A protein surface that mixes small hydrophobic side chains with charged ones sets a binder a chemical problem: how to cover the greasy parts without stranding a charge or a polar group away from water. The site here, a patch of strands and helices on the large ribosomal subunit protein bL12, was such a surface, and the binder was a nanobody. All the structures and binding effects below came from computation, and none from measurement.

Target sequence: MSLTNEQIVDAIAEKSLMEVMELVKAIEEKFGVSAAAPVAAAAAGPAAVVEEQTEFTVVLTSPGANKVAAIKAVRGVTGLGLKEAKDLTEAGGILKEGVSKDEAEKIKKEMTEAGATVEVK

Starting nanobody: QVQLVESGGGLVQAGGSLRLSCAASGSTFDLYYMGWYRQAPGKQRDFLAVILRSGSPYYADSVKGRFTISRDNAKNTAYLQMNSLKVEDTAVYYCAAQESEESAYYYWGQGTQVTVSS

Folding the sequences together gives this model.
Amino acid sequence: MSLTNEQIVDAIAEKSLMEVMELVKAIEEKFGVSAAAPVAAAAAGPAAVVEEQTEFTVVLTSPGANKVAAIKAVRGVTGLGLKEAKDLTEAGGILKEGVSKDEAEKIKKEMTEAGATVEVK
Amino acid sequence: QVQLVESGGGLVQAGGSLRLSCAASGSTFDLYYMGWYRQAPGKQRDFLAVILRSGSPYYADSVKGRFTISRDNAKNTAYLQMNSLKVEDTAVYYCAAQESEESAYYYWGQGTQVTVSS
């Protein structure tokens, strides 16, 4: 005897938020997977509650007056060779994509200390 | 290697609008961040905007709210919609493609002139 999808939905609707979260964890354990459900959040997931951006992009908008310092900082942030870092520093553009908030702010601080202007978004 | 050709520049009255296009050829467009820059006579080239492969745009403060960058990957083209143009926006506008992988290598267009008259 299998449950219909409607019966399952009704049973879940009777549960509290905490009970639903425990059910999700049990399902993850049973199937041996992380709940990498579509990034569109489940209705009650903790990630949906936060709605804070978790991946950030750091964009260099100006190298500032001290290009040598800015180039050195770009090399430290990106790991690029000198030529590539110089080109990026002079043109501006993406320094890092998909980093945490803490890392993005660290990069912004380092670039600002070198006299450059970056935006974190 | 990607080759970029800008178009859509010209003379426009202050307060007016222009849409610049940057057609790319010779490579997979989807692999690049696309950017717009400008250079007025006697000044350094200014960063204006960049758009990620995903379509997420980023703008310099000087043009935020007036300029909109976009891309159409099916047409291998990036756009810059420029609204509420001012005389100070007069410059040569450049499109650039930035590689998103191991080297931040840049490819530049030849530029298109935008002149804003009062």

Numbering runs sequentially along each chain, with no antibody scheme. Every change was made in the binder, on whichever design was the current lead. At first that was the starting nanobody, which could not be placed reliably on the target.

## Candidate 1: CDR1 and CDR3

With Y33F, S103K and A104V, the binder was predicted to underperform the current lead. The changes removed a hydroxyl from CDR1 and added charge and bulk to CDR3. Neither design had a dependable binding mode, so contacts offered no explanation.

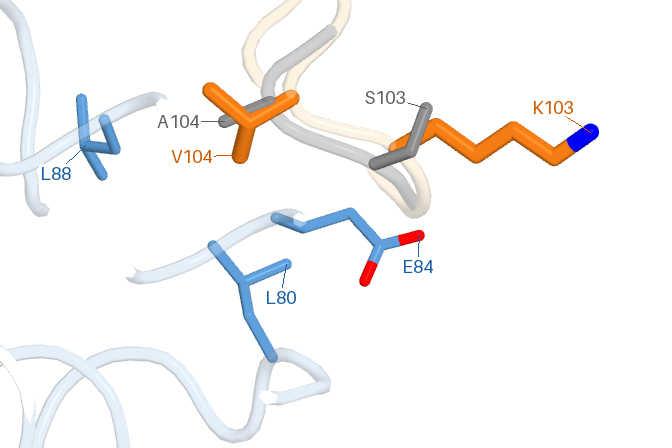
A104V and S103K with target L80, E84 and L88, showing old side chains in gray, new ones in orange and target residues in blue. Here and below, any dashes link polar atoms that lie close in one sampled model; the description keeps to bonds found in a majority of the models.

## Candidate 2: CDR2 and CDR3

Predicted affinity after L52A, S56E and Y106F was reduced. This set shortened a leucine, added an acid and removed a hydroxyl. The binder's placement stayed uncertain, and no single change could be blamed.

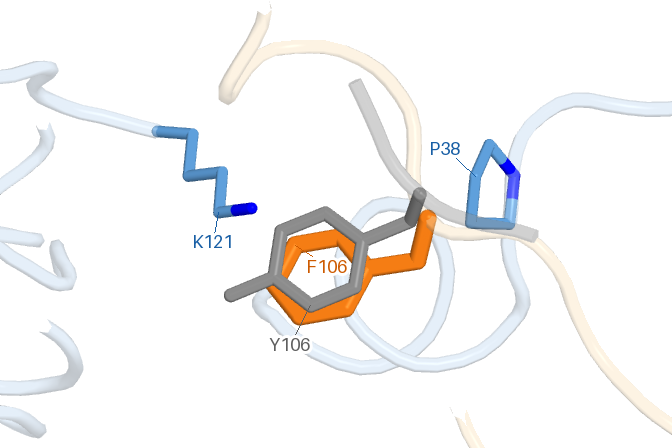
Y106F with target P38 and K121, the old binder overlaid on the new pose.

## Candidate 3: position 58

Y58F was likely an improvement. A credible complex emerged, with this CDR2 ring lying against the target's strand residues T57, V59, E119 and K121. Valine and the carbon portions of the other side chains can make a nonpolar bed, which may suit a ring with no hydroxyl to accommodate. This became the current lead.

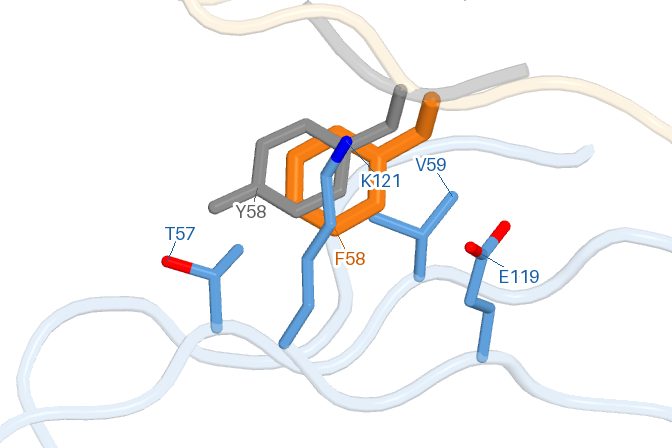
Y58F with target T57, V59, E119 and K121.

## Candidate 4: positions 52, 104 and 106

The L52I, A104S and Y106G variant was expected to bind far less tightly than the current lead, and its placement became unreliable. L52 had rested on the target's T57 and I94, and A104 on L80. Y106 had covered the target's L88 and A91 and hydrogen-bonded to the G92 backbone. Deleting that ring was a plausible cause, though it was not isolated.

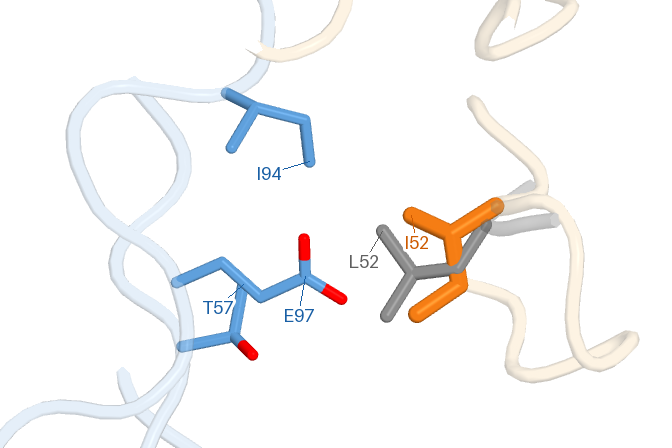
L52I with target T57, I94 and E97, overlaid on the earlier pose.

## Candidate 5: positions 33, 57 and 58

With Y33A, P57E and F58L, the binder's modelled hold loosened sharply, leaving no trustworthy complex. Y33 had contacted the target's I94 and hydrogen-bonded to E97, while the P57 backbone had bonded to K121. With the F58 ring also replaced, the cause stayed open.

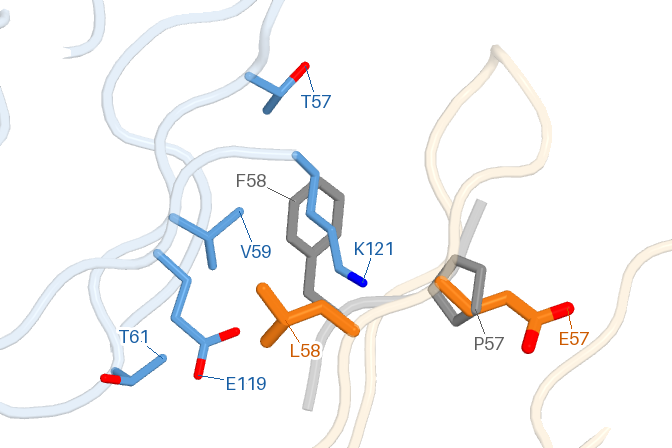
F58L and P57E with target T57, V59, T61, E119 and K121.

## Candidate 6: positions 33, 50 and 58

Y33I, V50L and F58N left predicted affinity greatly diminished and the binding mode unresolved. V50 and F58 had both leaned on the target's V59. Enlarging one and making the other small and polar may have spoiled that fit, although the Y33 ring went too.

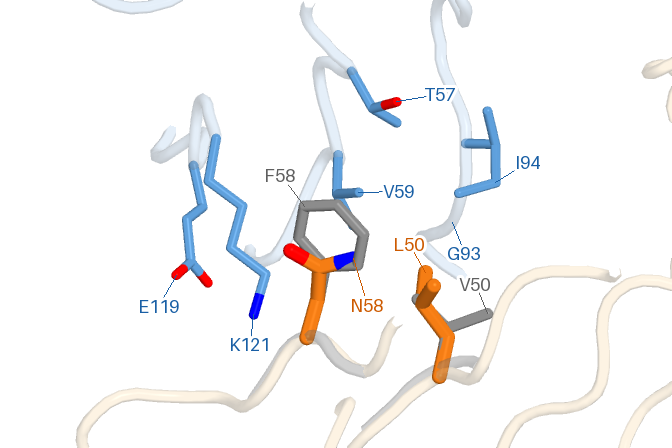
F58N and V50L with target T57, V59, G93, I94, E119 and K121, overlaid on the earlier pose.

## Candidate 7: position 57

With P57L, the binder was predicted to fall far short of the current lead, and it no longer docked convincingly. Proline had reached the target's K121 through a backbone hydrogen bond, which leucine could also make in principle. Proline's rigidity may therefore have mattered, holding that bond and the neighbouring F58 in position.

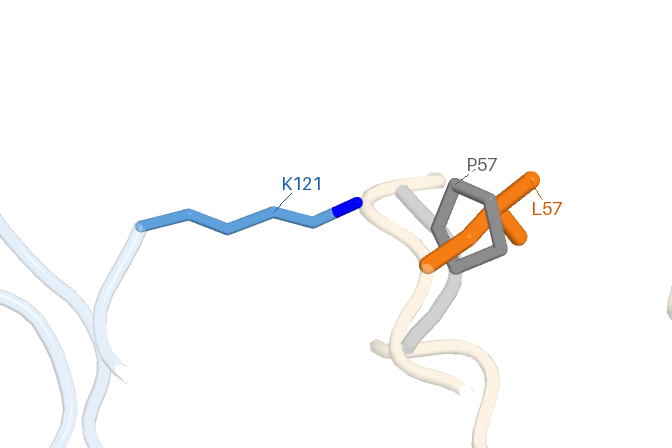
P57L with target K121, overlaid on the earlier pose.

## Candidate 8: positions 53, 103 and 104

Computed affinity after R53M, S103T and A104Y fell steeply, and no clear pose remained. R53 had formed a salt bridge with the target's E97, which neutral methionine cannot do. S103 had only grazed the target's L80 and E84, but a tyrosine replacing A104 might also have crowded L80.

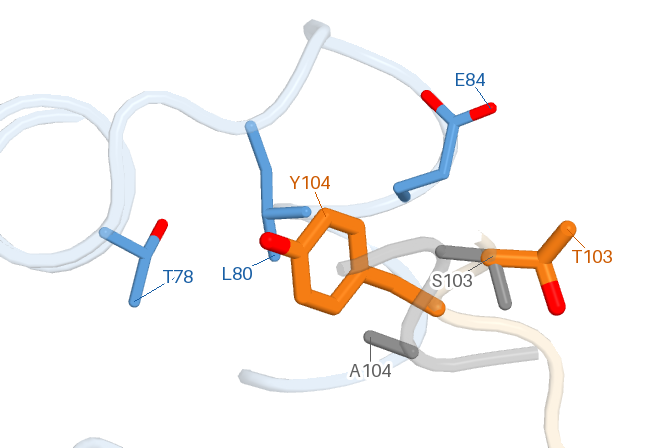
A104Y and S103T with target T78, L80 and E84, overlaid on the earlier pose.

## Candidate 9: position 53

R53N was likely a major setback. Asparagine lacks both the charge and the reach that arginine had used to pair with the target's E97, and the binder lost its defined placement. This single change suggested that the salt bridge was an anchor, consistent with the methionine variant.

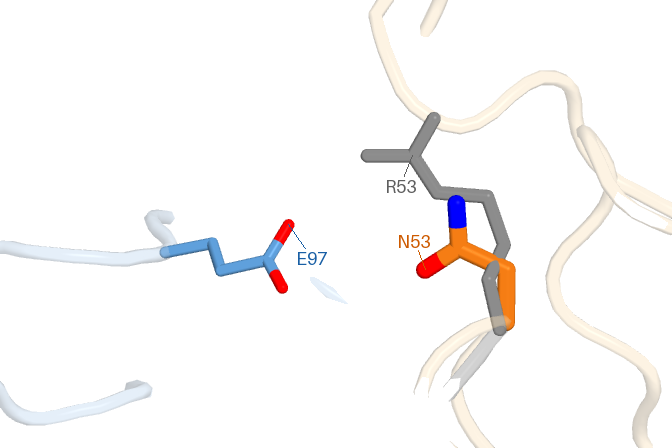
R53N with target E97, overlaid on the earlier pose.

## Candidate 10: positions 57, 58 and 98

The P57Q, F58N and Q98T variant was expected to bind much more weakly, with no dependable pose. Besides losing the CDR2 proline and ring, it shortened Q98, which had lain against the target's I94 and hydrogen-bonded to its backbone. Any of these could have contributed.

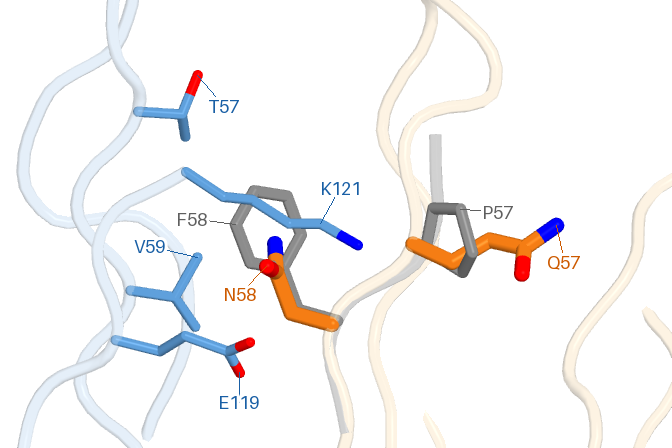
F58N and P57Q with target T57, V59, E119 and K121, overlaid on the earlier pose.

## Candidate 11: position 106

With Y106V, the predicted grip loosened greatly and the complex became uncertain. Valine is hydrophobic, but probably too short to cover the target's helical L88 and A91 as the ring had. It also could not supply tyrosine's hydrogen bond to G92.

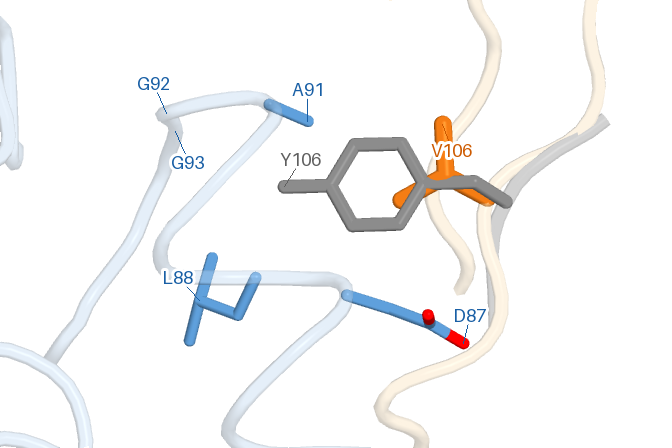
Y106V with target D87, L88, A91, G92 and G93, overlaid on the earlier pose.

## Candidate 12: position 103

S103E left modelled affinity far below that of the current lead, without a reliable pose. Serine had merely brushed the target's L80 and E84, so there was little contact to lose. Repulsion between the new glutamate and E84 was a likelier explanation.

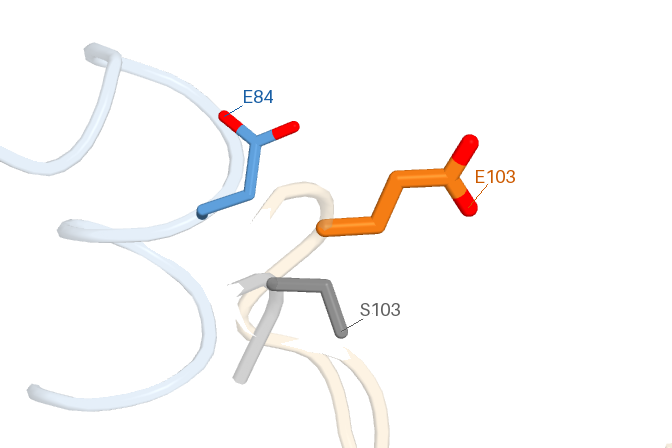
S103E with target E84, overlaid on the earlier pose.

## Candidate 13: position 106

With Y106F alone, the binder was predicted to outperform the current lead. The ring stayed on the target's L88 and A91 but gave up the G92 hydrogen bond. Elsewhere, the binder's F47 gained contact with V59, and its A104 with L88. Set beside valine, this suggested that the ring mattered more than the hydroxyl. The change had also been in candidate 2, with other changes and without F58. This time it was carried forward.

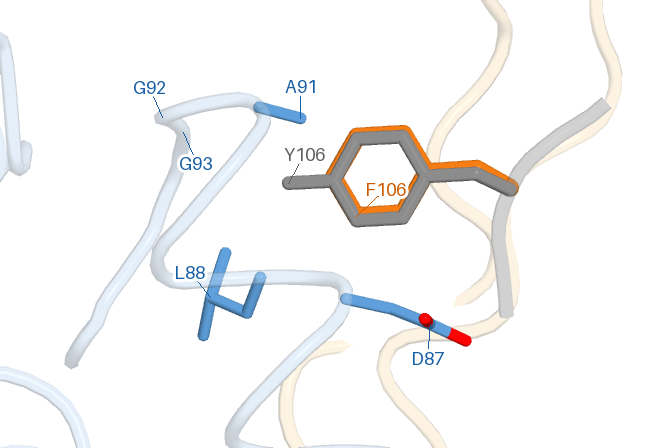
Y106F with target D87, L88, A91, G92 and G93.

## Candidate 14: positions 52, 54 and 105

Predicted affinity after L52T, S54R and Y105K improved, though the contacts did not show why. Threonine only skimmed the target's T57, I94 and E97, where leucine had sat against T57 and I94. Positions 54 and 105 made no lasting contact before or after, and the newly gained F47 and A104 contacts disappeared. Added positive charge might have suited the acidic target, but no change was isolated. All three joined the current lead.

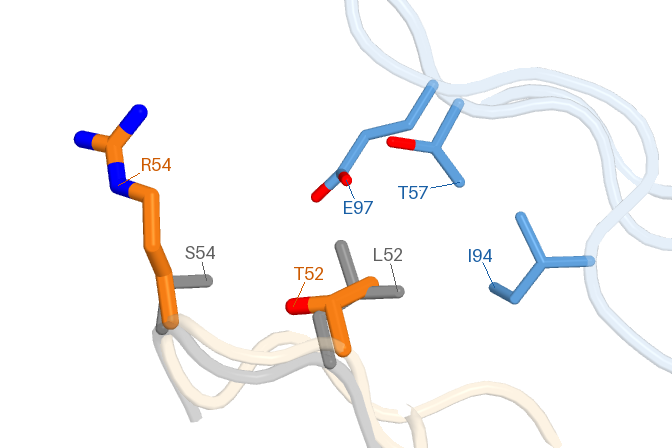
L52T and S54R with target T57, I94 and E97.

## Candidate 15: position 33

Y33D was likely a setback. Aspartate kept contact with the target's I94, but replaced tyrosine's hydrogen bond to E97 with a negative charge close to that glutamate. The two acids probably repelled each other.

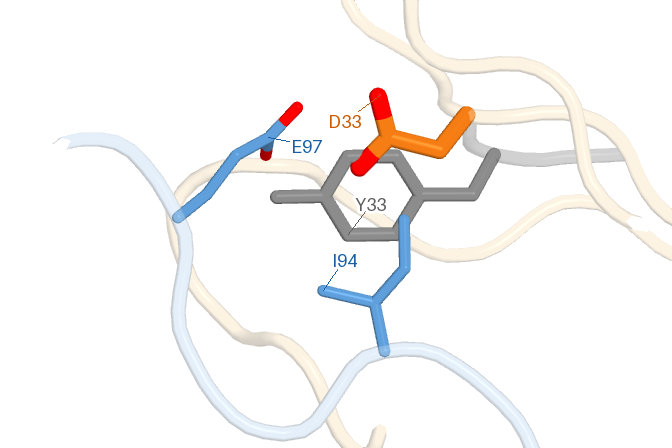
Y33D with target I94 and E97.

## Candidate 16: positions 52, 58 and 105

The T52A, F58Y and K105Y variant was expected to bind far less tightly. A52 lost touch with the target's T57. Y58 hydrogen-bonded to T57 but no longer contacted E119, and Y105 settled against E84. The new contacts evidently did not compensate. The result agreed with the earlier preference for F58, without isolating it.

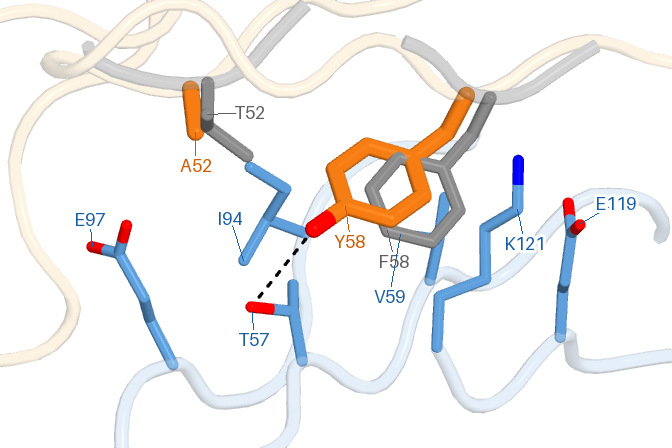
F58Y and T52A with target T57, V59, I94, E97, E119 and K121.

## Candidate 17: position 103

With S103N, the modelled hold was essentially unchanged, and the current lead stayed. Asparagine grazed the target's L80 and E84 just as serine had. Tolerance of this neutral group supported the idea that glutamate's charge had been the trouble.

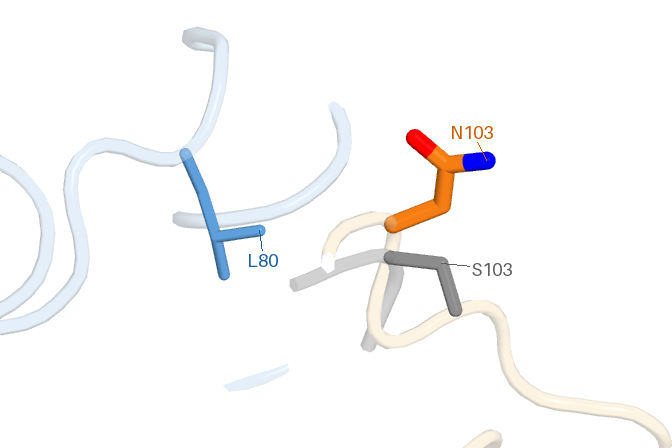
S103N with target L80.

## Candidate 18: position 33

Y33W left predicted affinity diminished. Like tyrosine, tryptophan lay against the target's I94 and E97 and hydrogen-bonded to E97. The contacts did not explain the loss, though the larger ring may have fitted less comfortably.

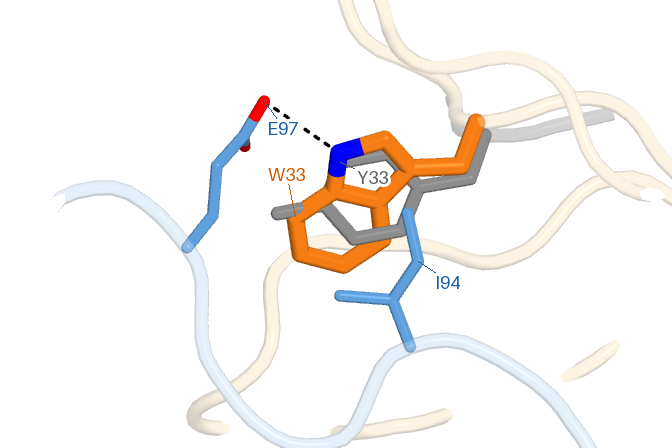
Y33W with target I94 and E97.

## Candidate 19: position 33

With Y33A, the binder was predicted to perform much like the current lead, which was kept. Alanine still contacted the target's I94 but no longer reached E97. Tyrosine's ring and hydrogen bond thus seemed dispensable here, hinting that candidate 5 had suffered from its CDR2 changes.

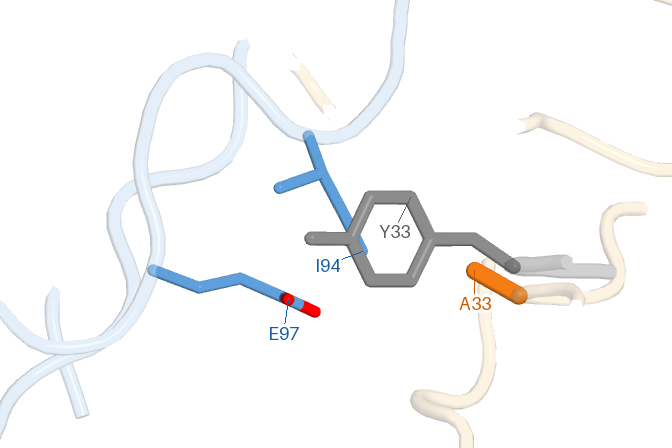
Y33A with target I94 and E97.

## What the target wants

The best design was candidate 14, carrying L52T, S54R, Y58F, Y105K and Y106F. It was predicted to bind far better than the starting nanobody, with moderate confidence in the interface.

Final sequence: QVQLVESGGGLVQAGGSLRLSCAASGSTFDLYYMGWYRQAPGKQRDFLAVITRRGSPFYADSVKGRFTISRDNAKNTAYLQMNSLKVEDTAVYYCAAQESEESAKFYWGQGTQVTVSS

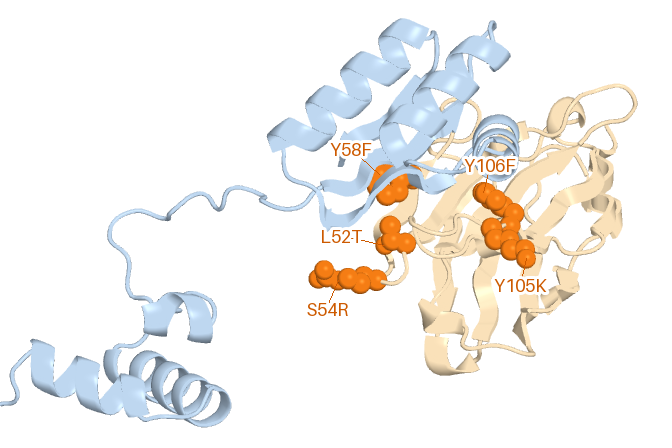
The final complex, with the target in pale blue, the binder in pale orange and side chains that differ from the start as orange spheres.

The predictions favored phenylalanine at two binder positions: 58, over the target's T57, V59, E119 and K121, and 106, over L88 and A91. They also favored a long, positive side chain at 53 to pair with the target's E97, and proline at 57 beside K121.

Other modelled contacts were never tested singly. The binder's Q98 and E101 hydrogen-bonded to the target backbone at I94 and E97, V50 met V59 and I94, and A104 met L80. In the framework, Y37 bonded to the target's G92 backbone and Q44 to K67, F47 rested on T61 and G92, and Y37 and W108 on A91.

The predictions favored keeping acids out of binder positions 33 and 103, near the target's E97 and E84. They accepted tyrosine or alanine at 33 and serine or asparagine at 103, but argued against tryptophan at 33, valine at 106, and a hydroxyl on either key ring, even where it could make a hydrogen bond.